Engineer: The target is the Transcriptional regulator TetR C-terminal Firmicutes type domain-containing protein from Eisenbergiella tayi: MFRIYSEHQNGKFYLSPYTDIMIDNDKLLIRQTLFNCIIKINCKPAWAQELLELLYMGVGEQVLLAYFKQNMSAEEAQKTVNNWLRMGVLE

The starting nanobody, numbered sequentially along its chain, is: QVQLQESGGGLVQAGGSLRLSCTASGRTFSILVMGWFRQAPGKDREFVAAIGRYGVVLDNAGSVKGRFTISRDNAKNTVYLQMNSLKPEDTAVYYCAAITRGNRDPDSDFNYWGQGTQVTVSS

Co-folded model of the target and the binder:
């Protein structure tokens, strides 16, 4: 079975292929290259590296929300996932 | 393939402690996340805690928060669940589980499971 990266609604989330990524000591920056929008997340490199590995292979909503909930409320985590989808960072 | 083997379950008095271990074998380089679920009689399987290969901890913020601590030794391919201040409601079968690269299940992130280890907390 192979994965088709641009499609996902009810199973797994993927990082959009139209993103440029930078991780440094205190933040993750993502630029969505089609819409030219930028996300900045204050975080440790370990968090960013693990999240991106999961998004590369595809990750379900429960695990994705658990990652965001480490530093924000459940409501804020859901809003973040929804915003990343709307901005074309997730697919 | 990945195989997961739990150990450390047993009978313990309320207020006591247990440490569960889960050791992975096989294609362990493919393991991204290791963790624990539990299933009490008559209930759905419940997420307990997980830890990624870079040490990021995911835990259930509910009734186990502050009492259970997960840790991981990548050199030994082993994850540990330290369970303190145990209560009768912690009685369950505890399952080790893993998220690996190449997971083909569209409905689940955790694609490898151990056989489970029984934890019984008596009052």
């Amino acid at each position: 079975m192979f994965r088709i990266y641009s499609e996902h609604q009810n199973g797994k989330f993927y990082l959009s292929p139209y993103t440029d990524i930078m991780i440094d000591n205190d933040k993750l920056l993502i630029r969505q290259t089609l819409f030219n929008c930028i996300i900045k997340i204050n975080c440790k490199p370990a968090w960013a590296q693990e999240l991106l590995e999961l998004l590369y292979m595809g990750v379900g909503e429960q695990v994705l929300l658990a990652y965001f909930k480490q530093n924000m409320s459940a409501e804020e985590a859901q809003k973040t996932v929804n915003n990343w989808l709307r901005m074309g960072v997730l697919e | 393939q990945v195989q997961l083997q739990e150990s450390g379950g047993g009978l313990v008095q309320a207020g006591g402690s247990l440490r569960l271990s889960c050791t992975a074998s096989g294609r362990t380089f493919s393991i991204l996340v290791m963790g624990w679920f539990r299933q009490a009689p008559g209930k759905d399987r419940e997420f307990v805690a997980a830890i990624g290969r870079y040490g990021v901890v995911l835990d259930n913020a509910g009734s186990v928060k502050g009492r259970f601590t997960i840790s991981r030794d990548n050199a030994k391919n082993t994850v540990y669940l330290q369970m303190n201040s145990l209560k009768p409601e912690d009685t369950a079968v505890y399952y080790c589980a893993a998220i690996t690269r190449g997971n083909r299940d569209p409905d689940s992130d955790f694609n490898y499971w151990g056989q489970g280890t029984q934890v019984t907390v008596s009052s």

Analyst: Every structure here is modeled, so each effect on binding is a prediction rather than a measurement.

Engineer: The first trial is L58->P in the binder's CDR2, where leucine rests against target A66, Y67 and Q70. What happens?

Analyst: Predicted affinity falls sharply, and no reliable binding arrangement emerges. Proline probably sacrifices leucine's nonpolar reach while constraining the backbone.

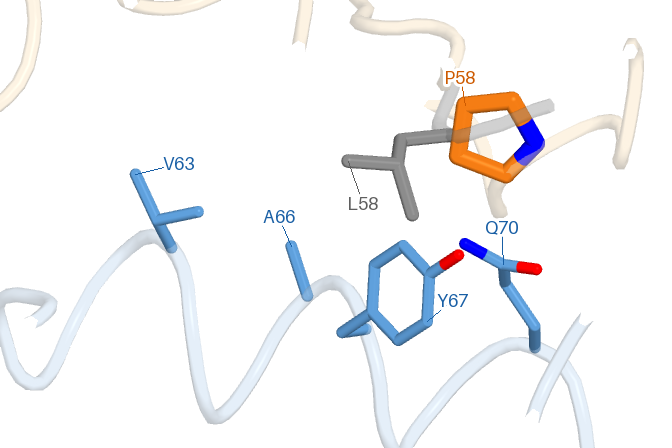
L58->P near target V63, A66, Y67 and Q70, with the old side chain gray, the new one orange and target residues blue. These views use one predicted model apiece and draw its polar contacts as dashes; the discussion ignores those that don't recur across predictions.

Engineer: What about G55->R in CDR2? The glycine's backbone hydrogen-bonds to target E50.

Analyst: This is predicted to strengthen binding, and the variant becomes the parent sequence. Arginine keeps that bond and adds no others, so the contacts don't explain the gain.

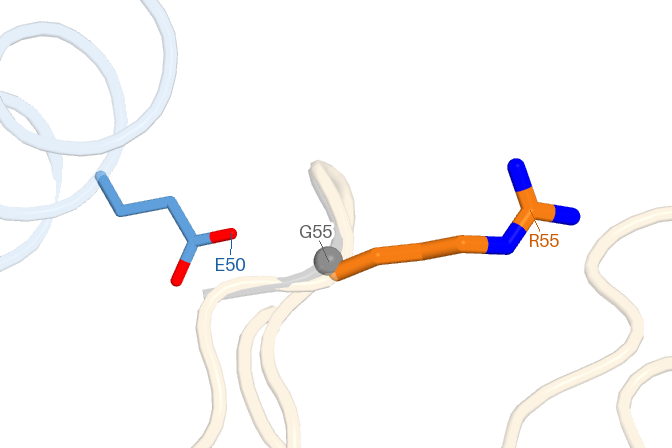
G55->R beside target E50.

Engineer: Next is R53->G + Y54->L in CDR2. Both backbones bond to target E50. The arginine also forms a salt bridge with target E53, while the tyrosine lies against A46, Q49 and E50.

Analyst: The pair is predicted to bind far worse, with no dependable placement. Losing the charge pair or the ring's packing could be responsible, but this trial cannot separate them.

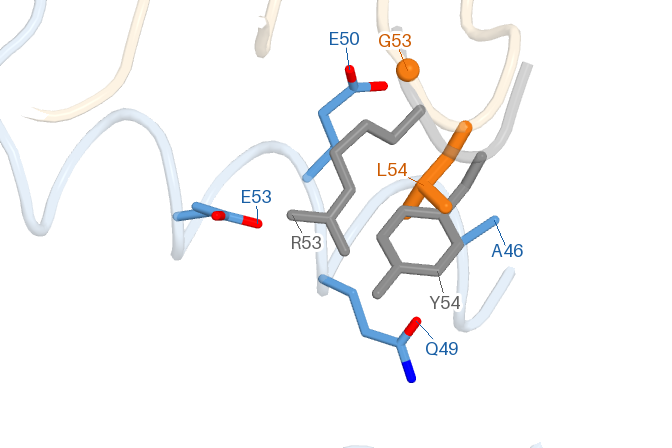
R53->G + Y54->L with target A46, Q49, E50 and E53.

Engineer: How does V56->T fare? This CDR2 valine touches target A46, W47, E50 and Y67, and its backbone bonds to E50.

Analyst: It is expected to reduce affinity greatly. Threonine hydrogen-bonds to E50 and still meets Y67, but packing against A46, W47 and E50 disappears, as does binder R53's backbone bond. The two side chains are similar in size, which suggests that a hydroxyl suits this largely nonpolar spot poorly.

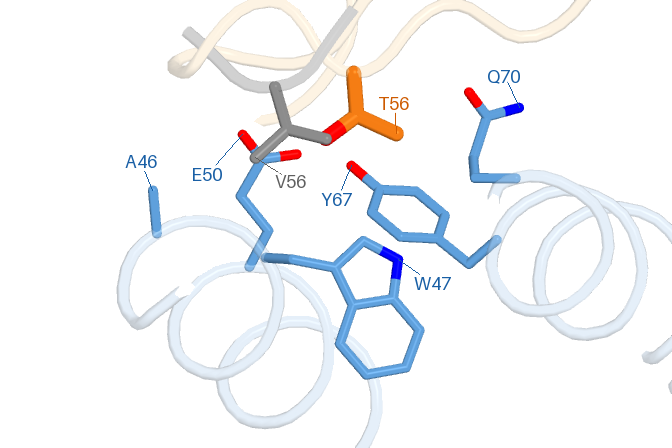
V56->T among target A46, W47, E50, Y67 and Q70.

Engineer: And Y54->N alone, replacing the ring that lies along target A46, Q49 and E50?

Analyst: That underperforms badly in silico and yields no convincing complex. Asparagine is probably too short to cover this stretch of helix.

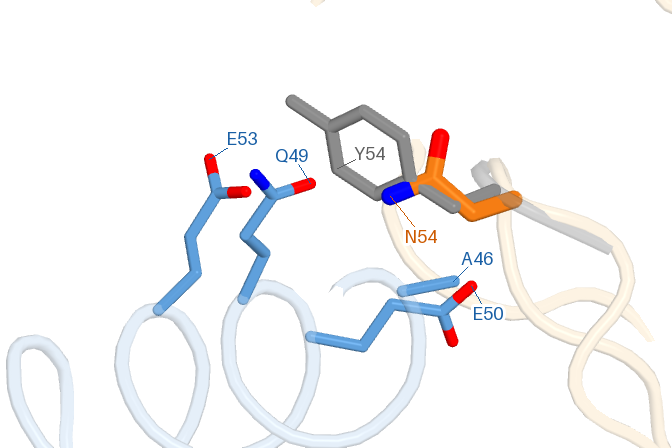
Y54->N near target A46, Q49, E50 and E53.

Engineer: Y54->K swaps the same ring for a positive charge near target E50. What follows?

Analyst: Predicted affinity drops steeply, and the binder's position is uncertain. Charge alone seems insufficient, perhaps because lysine lacks a broad, flat group to lay against the helix.

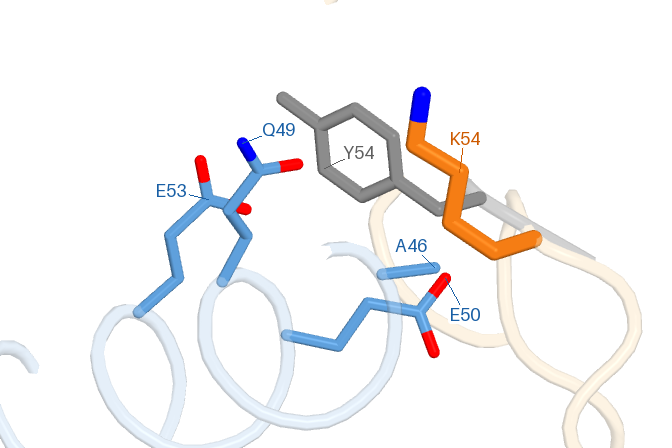
Y54->K near target A46, Q49, E50 and E53.

Engineer: G52->Y changes a CDR2 glycine that only grazes target E50 and Y67.

Analyst: It is predicted to weaken binding severely, leaving no trustworthy arrangement. There is probably no room for a ring between the loop and the target.

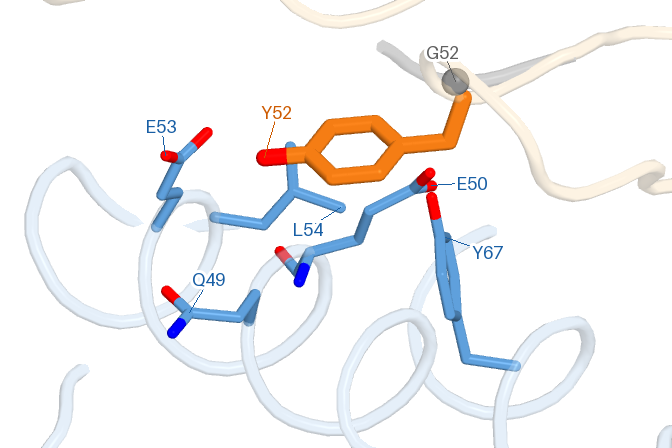
G52->Y laid onto the earlier design's pose, with target Q49, E50, E53, L54 and Y67.

Engineer: What of L32->I + T100->D? The CDR1 leucine contacts target L54 and M57, and the CDR3 threonine just brushes M57.

Analyst: Together they are predicted to bind much worse. Isoleucine keeps both contacts and adds target E53, while aspartate still only skims M57, so the contacts offer no clear cause. Altered branching or an extra negative charge near an acidic helix might matter, but neither substitution is isolated.

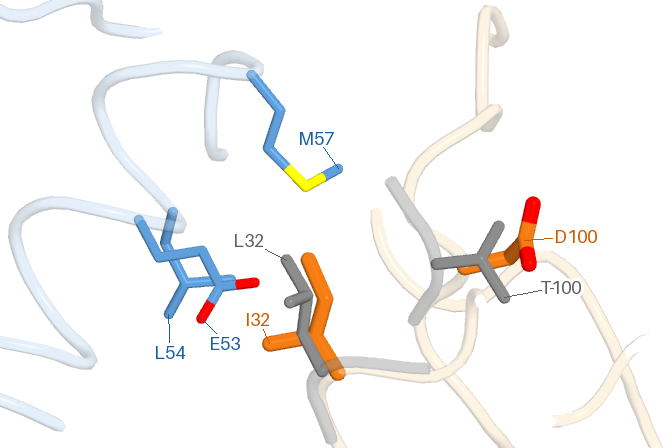
L32->I + T100->D with target E53, L54 and M57.

Engineer: L58->A shortens the leucine that sits against target A66 and Y67 in the parent sequence. How does it compare?

Analyst: Predicted affinity is far lower, with no reliable fit. Alanine lacks proline's backbone constraint, so lost nonpolar bulk is the likelier common cause.

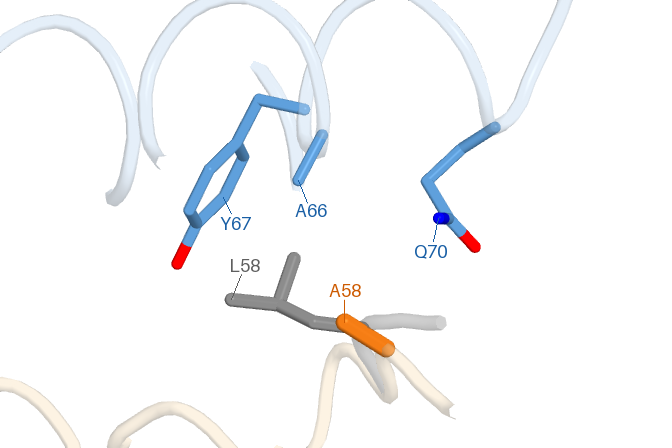
L58->A laid onto the earlier design's pose, with target A66, Y67 and Q70.

Engineer: Now R53->Y. The binder's arginine pairs with target E53 and bonds to E50 through its backbone.

Analyst: This substitution is expected to reduce affinity markedly. Tyrosine retains the backbone bond but loses the salt bridge. Elsewhere, binder L32 gains contact with E53, and binder V56 loses its backbone bond to E50. The ring may unsettle the loop as well as removing a useful charge.

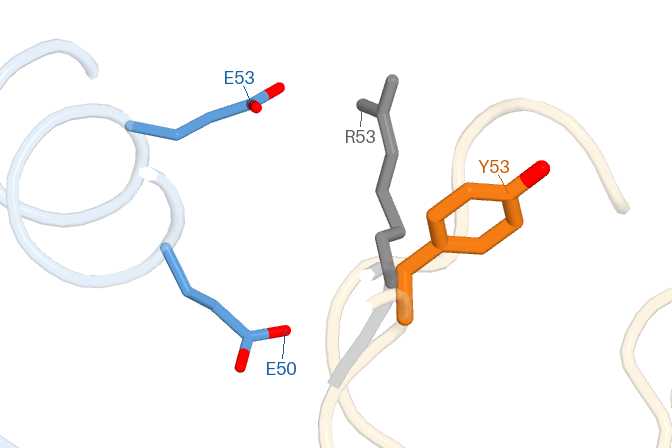
R53->Y beside target E50 and E53.

Engineer: What if R53->S replaces that arginine, with its links to target E50 and E53?

Analyst: It underperforms in silico, though less severely than tyrosine. Serine hydrogen-bonds to E50 but cannot form the salt bridge. Both results suggest a preference for positive charge beside these glutamates.

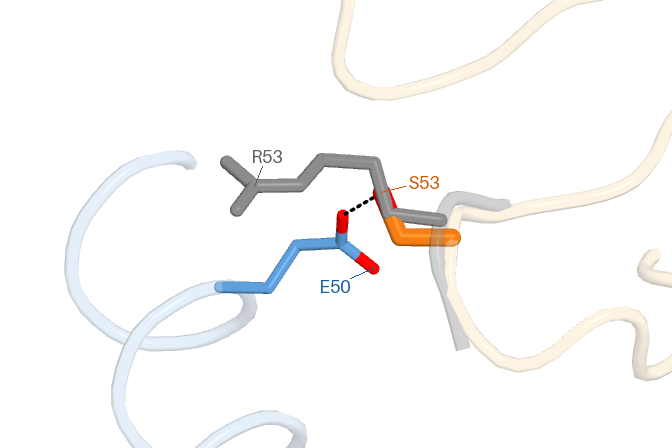
R53->S near target E50, with the old binder laid onto the new pose.

Engineer: L58->E puts a carboxylate where leucine meets target A66 and Y67. What is the result?

Analyst: The variant is predicted to bind far worse and cannot be placed with confidence. Glutamate has length, but its charge is probably costly to bury against a methyl group and an aromatic ring.

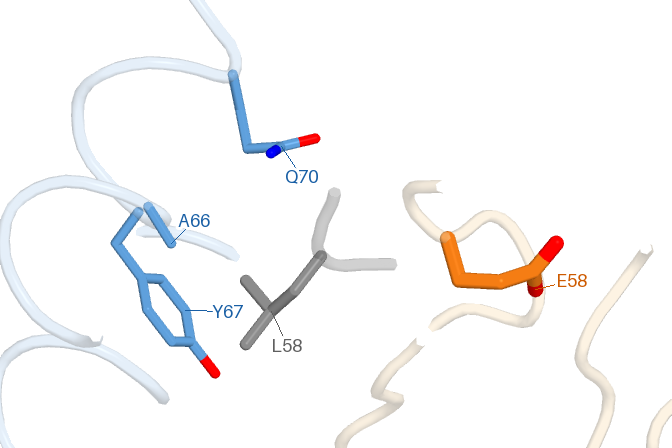
L58->E laid onto the earlier design's pose, with target A66, Y67 and Q70.

Engineer: In CDR3, N103->W replaces an asparagine in marginal contact with target K12.

Analyst: Predicted affinity is about unchanged, so the parent sequence stays. Tryptophan finds no lasting contact. Binder R104 gains hydrogen bonds to the backbones of target M57 and G58, but also approaches the positive K12, and that repulsion may offset the gain.

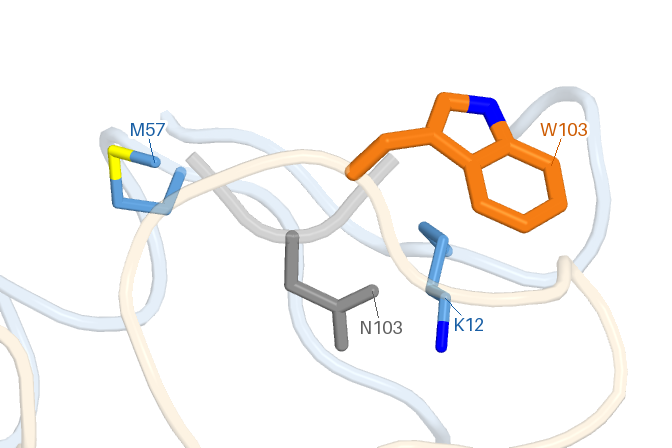
N103->W with target K12 and M57.

Engineer: And F29->S in CDR1, where phenylalanine has no consistent contact with the target?

Analyst: Predicted affinity rises, and the substitution joins G55->R in the parent sequence. Serine makes no stable contact either, so the interface doesn't account for this. An indirect effect on the loop's shape is possible.

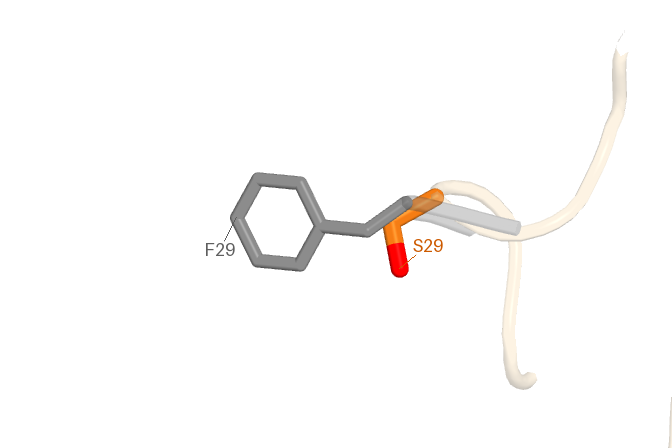
F29->S, with no target residue close enough to be drawn.

Engineer: R55->G + V57->S restores the original glycine and changes a nearby CDR2 valine. The old residues bond through their backbones to target E50 and Q70, respectively.

Analyst: This pair outperforms in silico and is carried forward with F29->S. Both backbone bonds persist, and binder Y54 gains packing against target E53. The loop may settle differently, but neither substitution can be credited alone.

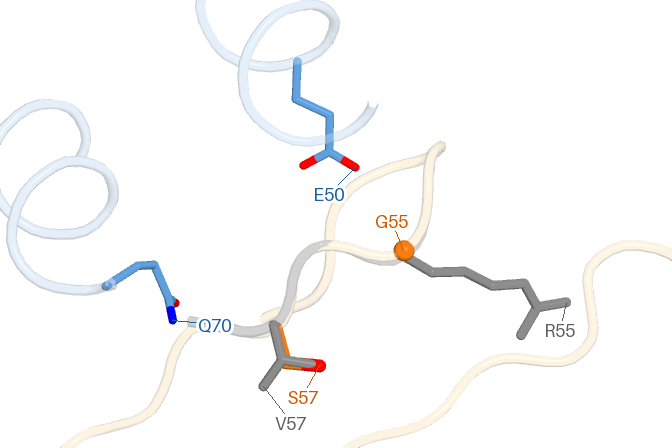
R55->G + V57->S with target E50 and Q70.

Engineer: What does V33->D do? This CDR1 valine leans on target L54.

Analyst: It is predicted to weaken binding greatly. Aspartate hydrogen-bonds to target Y67, but gives up the L54 contact and sits near the negative E50. Binder Y54 also loses its packing against E53. Repulsion and lost nonpolar contact probably outweigh the new bond.

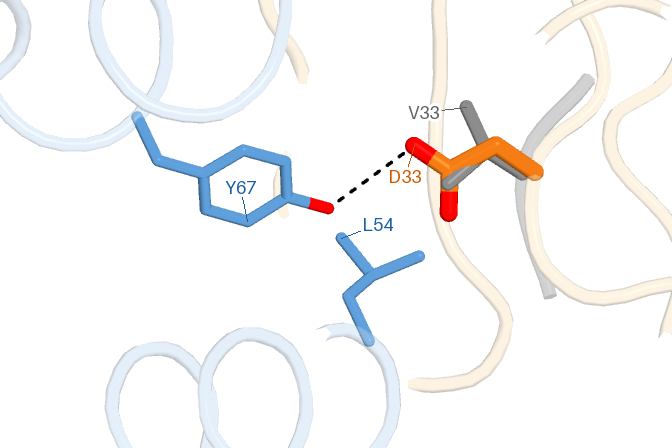
V33->D beside target L54 and Y67.

Engineer: V56->I enlarges the valine nestled among target A46, W47, E50 and Y67. Does that matter?

Analyst: It performs about equally in silico and isn't adopted. Isoleucine preserves those contacts and the backbone bond to E50, while binder L32 picks up target E53. Set beside threonine, this suggests that nonpolar character matters more here than a small size difference.

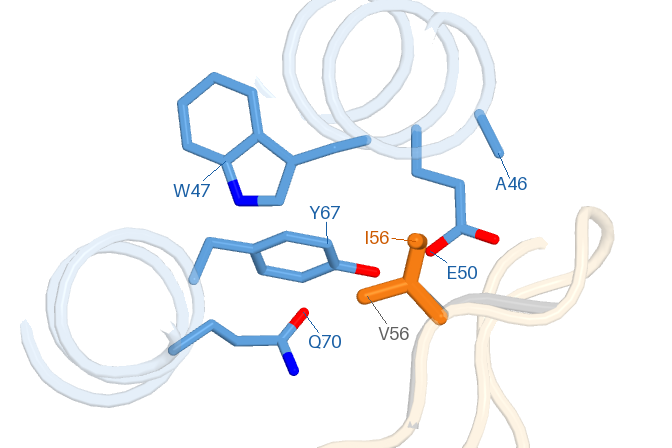
V56->I among target A46, W47, E50, Y67 and Q70.

Engineer: How about I99->A in CDR3, where isoleucine presses against target V63?

Analyst: Predicted affinity falls a long way, and no well-defined complex remains. Alanine probably cannot reach V63, leaving a gap in the nonpolar interface.

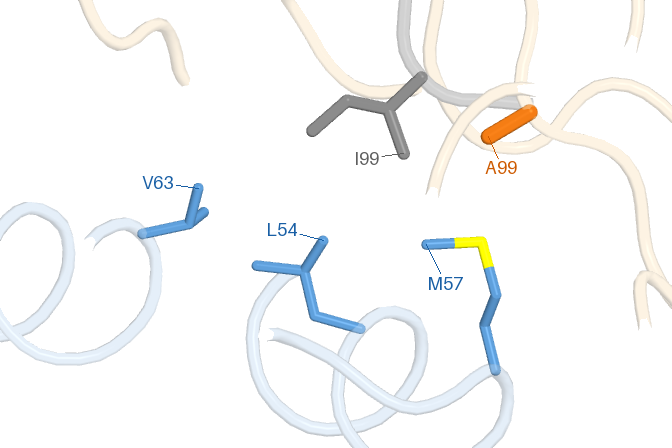
I99->A with target L54, M57 and V63.

Engineer: Then Y54->R. The tyrosine now covers target A46, Q49, E50 and E53, hydrogen-bonds to E53, and bonds to E50 through its backbone.

Analyst: Predicted binding holds about level, and the parent sequence keeps tyrosine. Arginine retains the backbone bond and the packing against A46, Q49 and E50, while hydrogen-bonding to Q49 and forming a salt bridge with E53. Its long side chain and flat tip may replace the ring in a way lysine and asparagine cannot, although those trials use an earlier parent sequence.

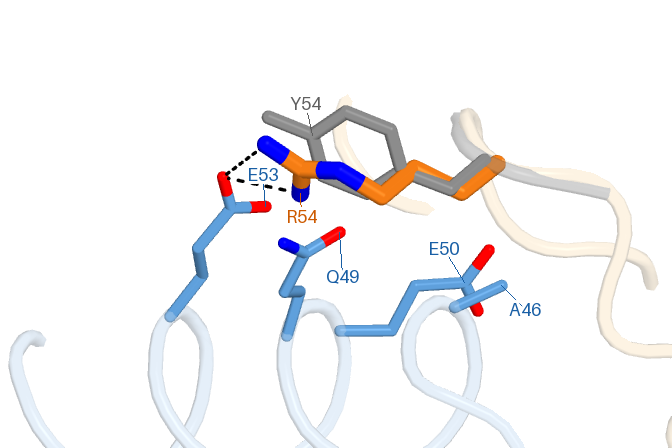
Y54->R near target A46, Q49, E50 and E53.

Engineer: Which design is best overall?

Analyst: It carries F29->S + V57->S, with position 55 back to glycine. Its modeled interface is confident, and it is predicted to bind far better than the start: QVQLQESGGGLVQAGGSLRLSCTASGRTSSILVMGWFRQAPGKDREFVAAIGRYGVSLDNAGSVKGRFTISRDNAKNTVYLQMNSLKPEDTAVYYCAAITRGNRDPDSDFNYWGQGTQVTVSS

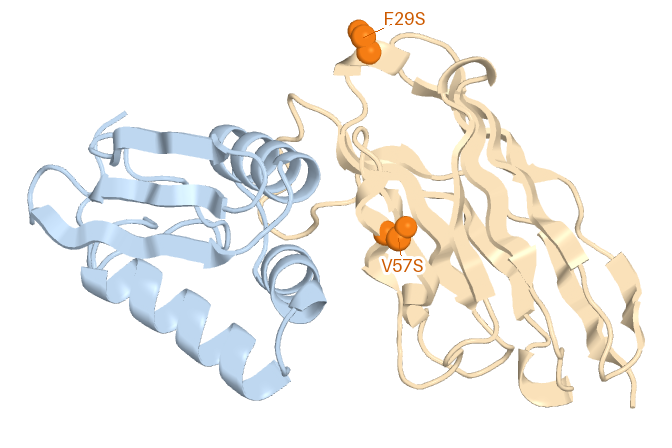
The final complex, with the target pale blue, the binder pale orange and the side chains changed by F29->S + V57->S as orange spheres.

Engineer: What does this target want from a binder?

Analyst: The predictions favor a CDR2 whose backbone hydrogen-bonds to target E50 from positions 53 through 56, and to Q70 from 57. In that loop they prefer glycine at 52, arginine at 53, and tyrosine or arginine at 54.

They also favor nonpolar side chains: valine or isoleucine at 56 against target A46, W47 and Y67, leucine at 58 against A66 and Y67, valine at 33 against L54, and isoleucine at 99 against V63. Serine is favored at 29 for unclear reasons, and at 57 when paired with glycine at 55.

Binder L32 covers target L54 and M57, though no trial changes it alone. In CDR3, R101 pairs with target E53, while D109 and the backbones of D105 and S108 engage target K12. No substitution tests those polar contacts.

The predictions argue against bulk at binder position 52, removing arginine at 53, asparagine or lysine at 54, shrinking 58 or 99, and putting polar or acidic groups at 33, 56 or 58.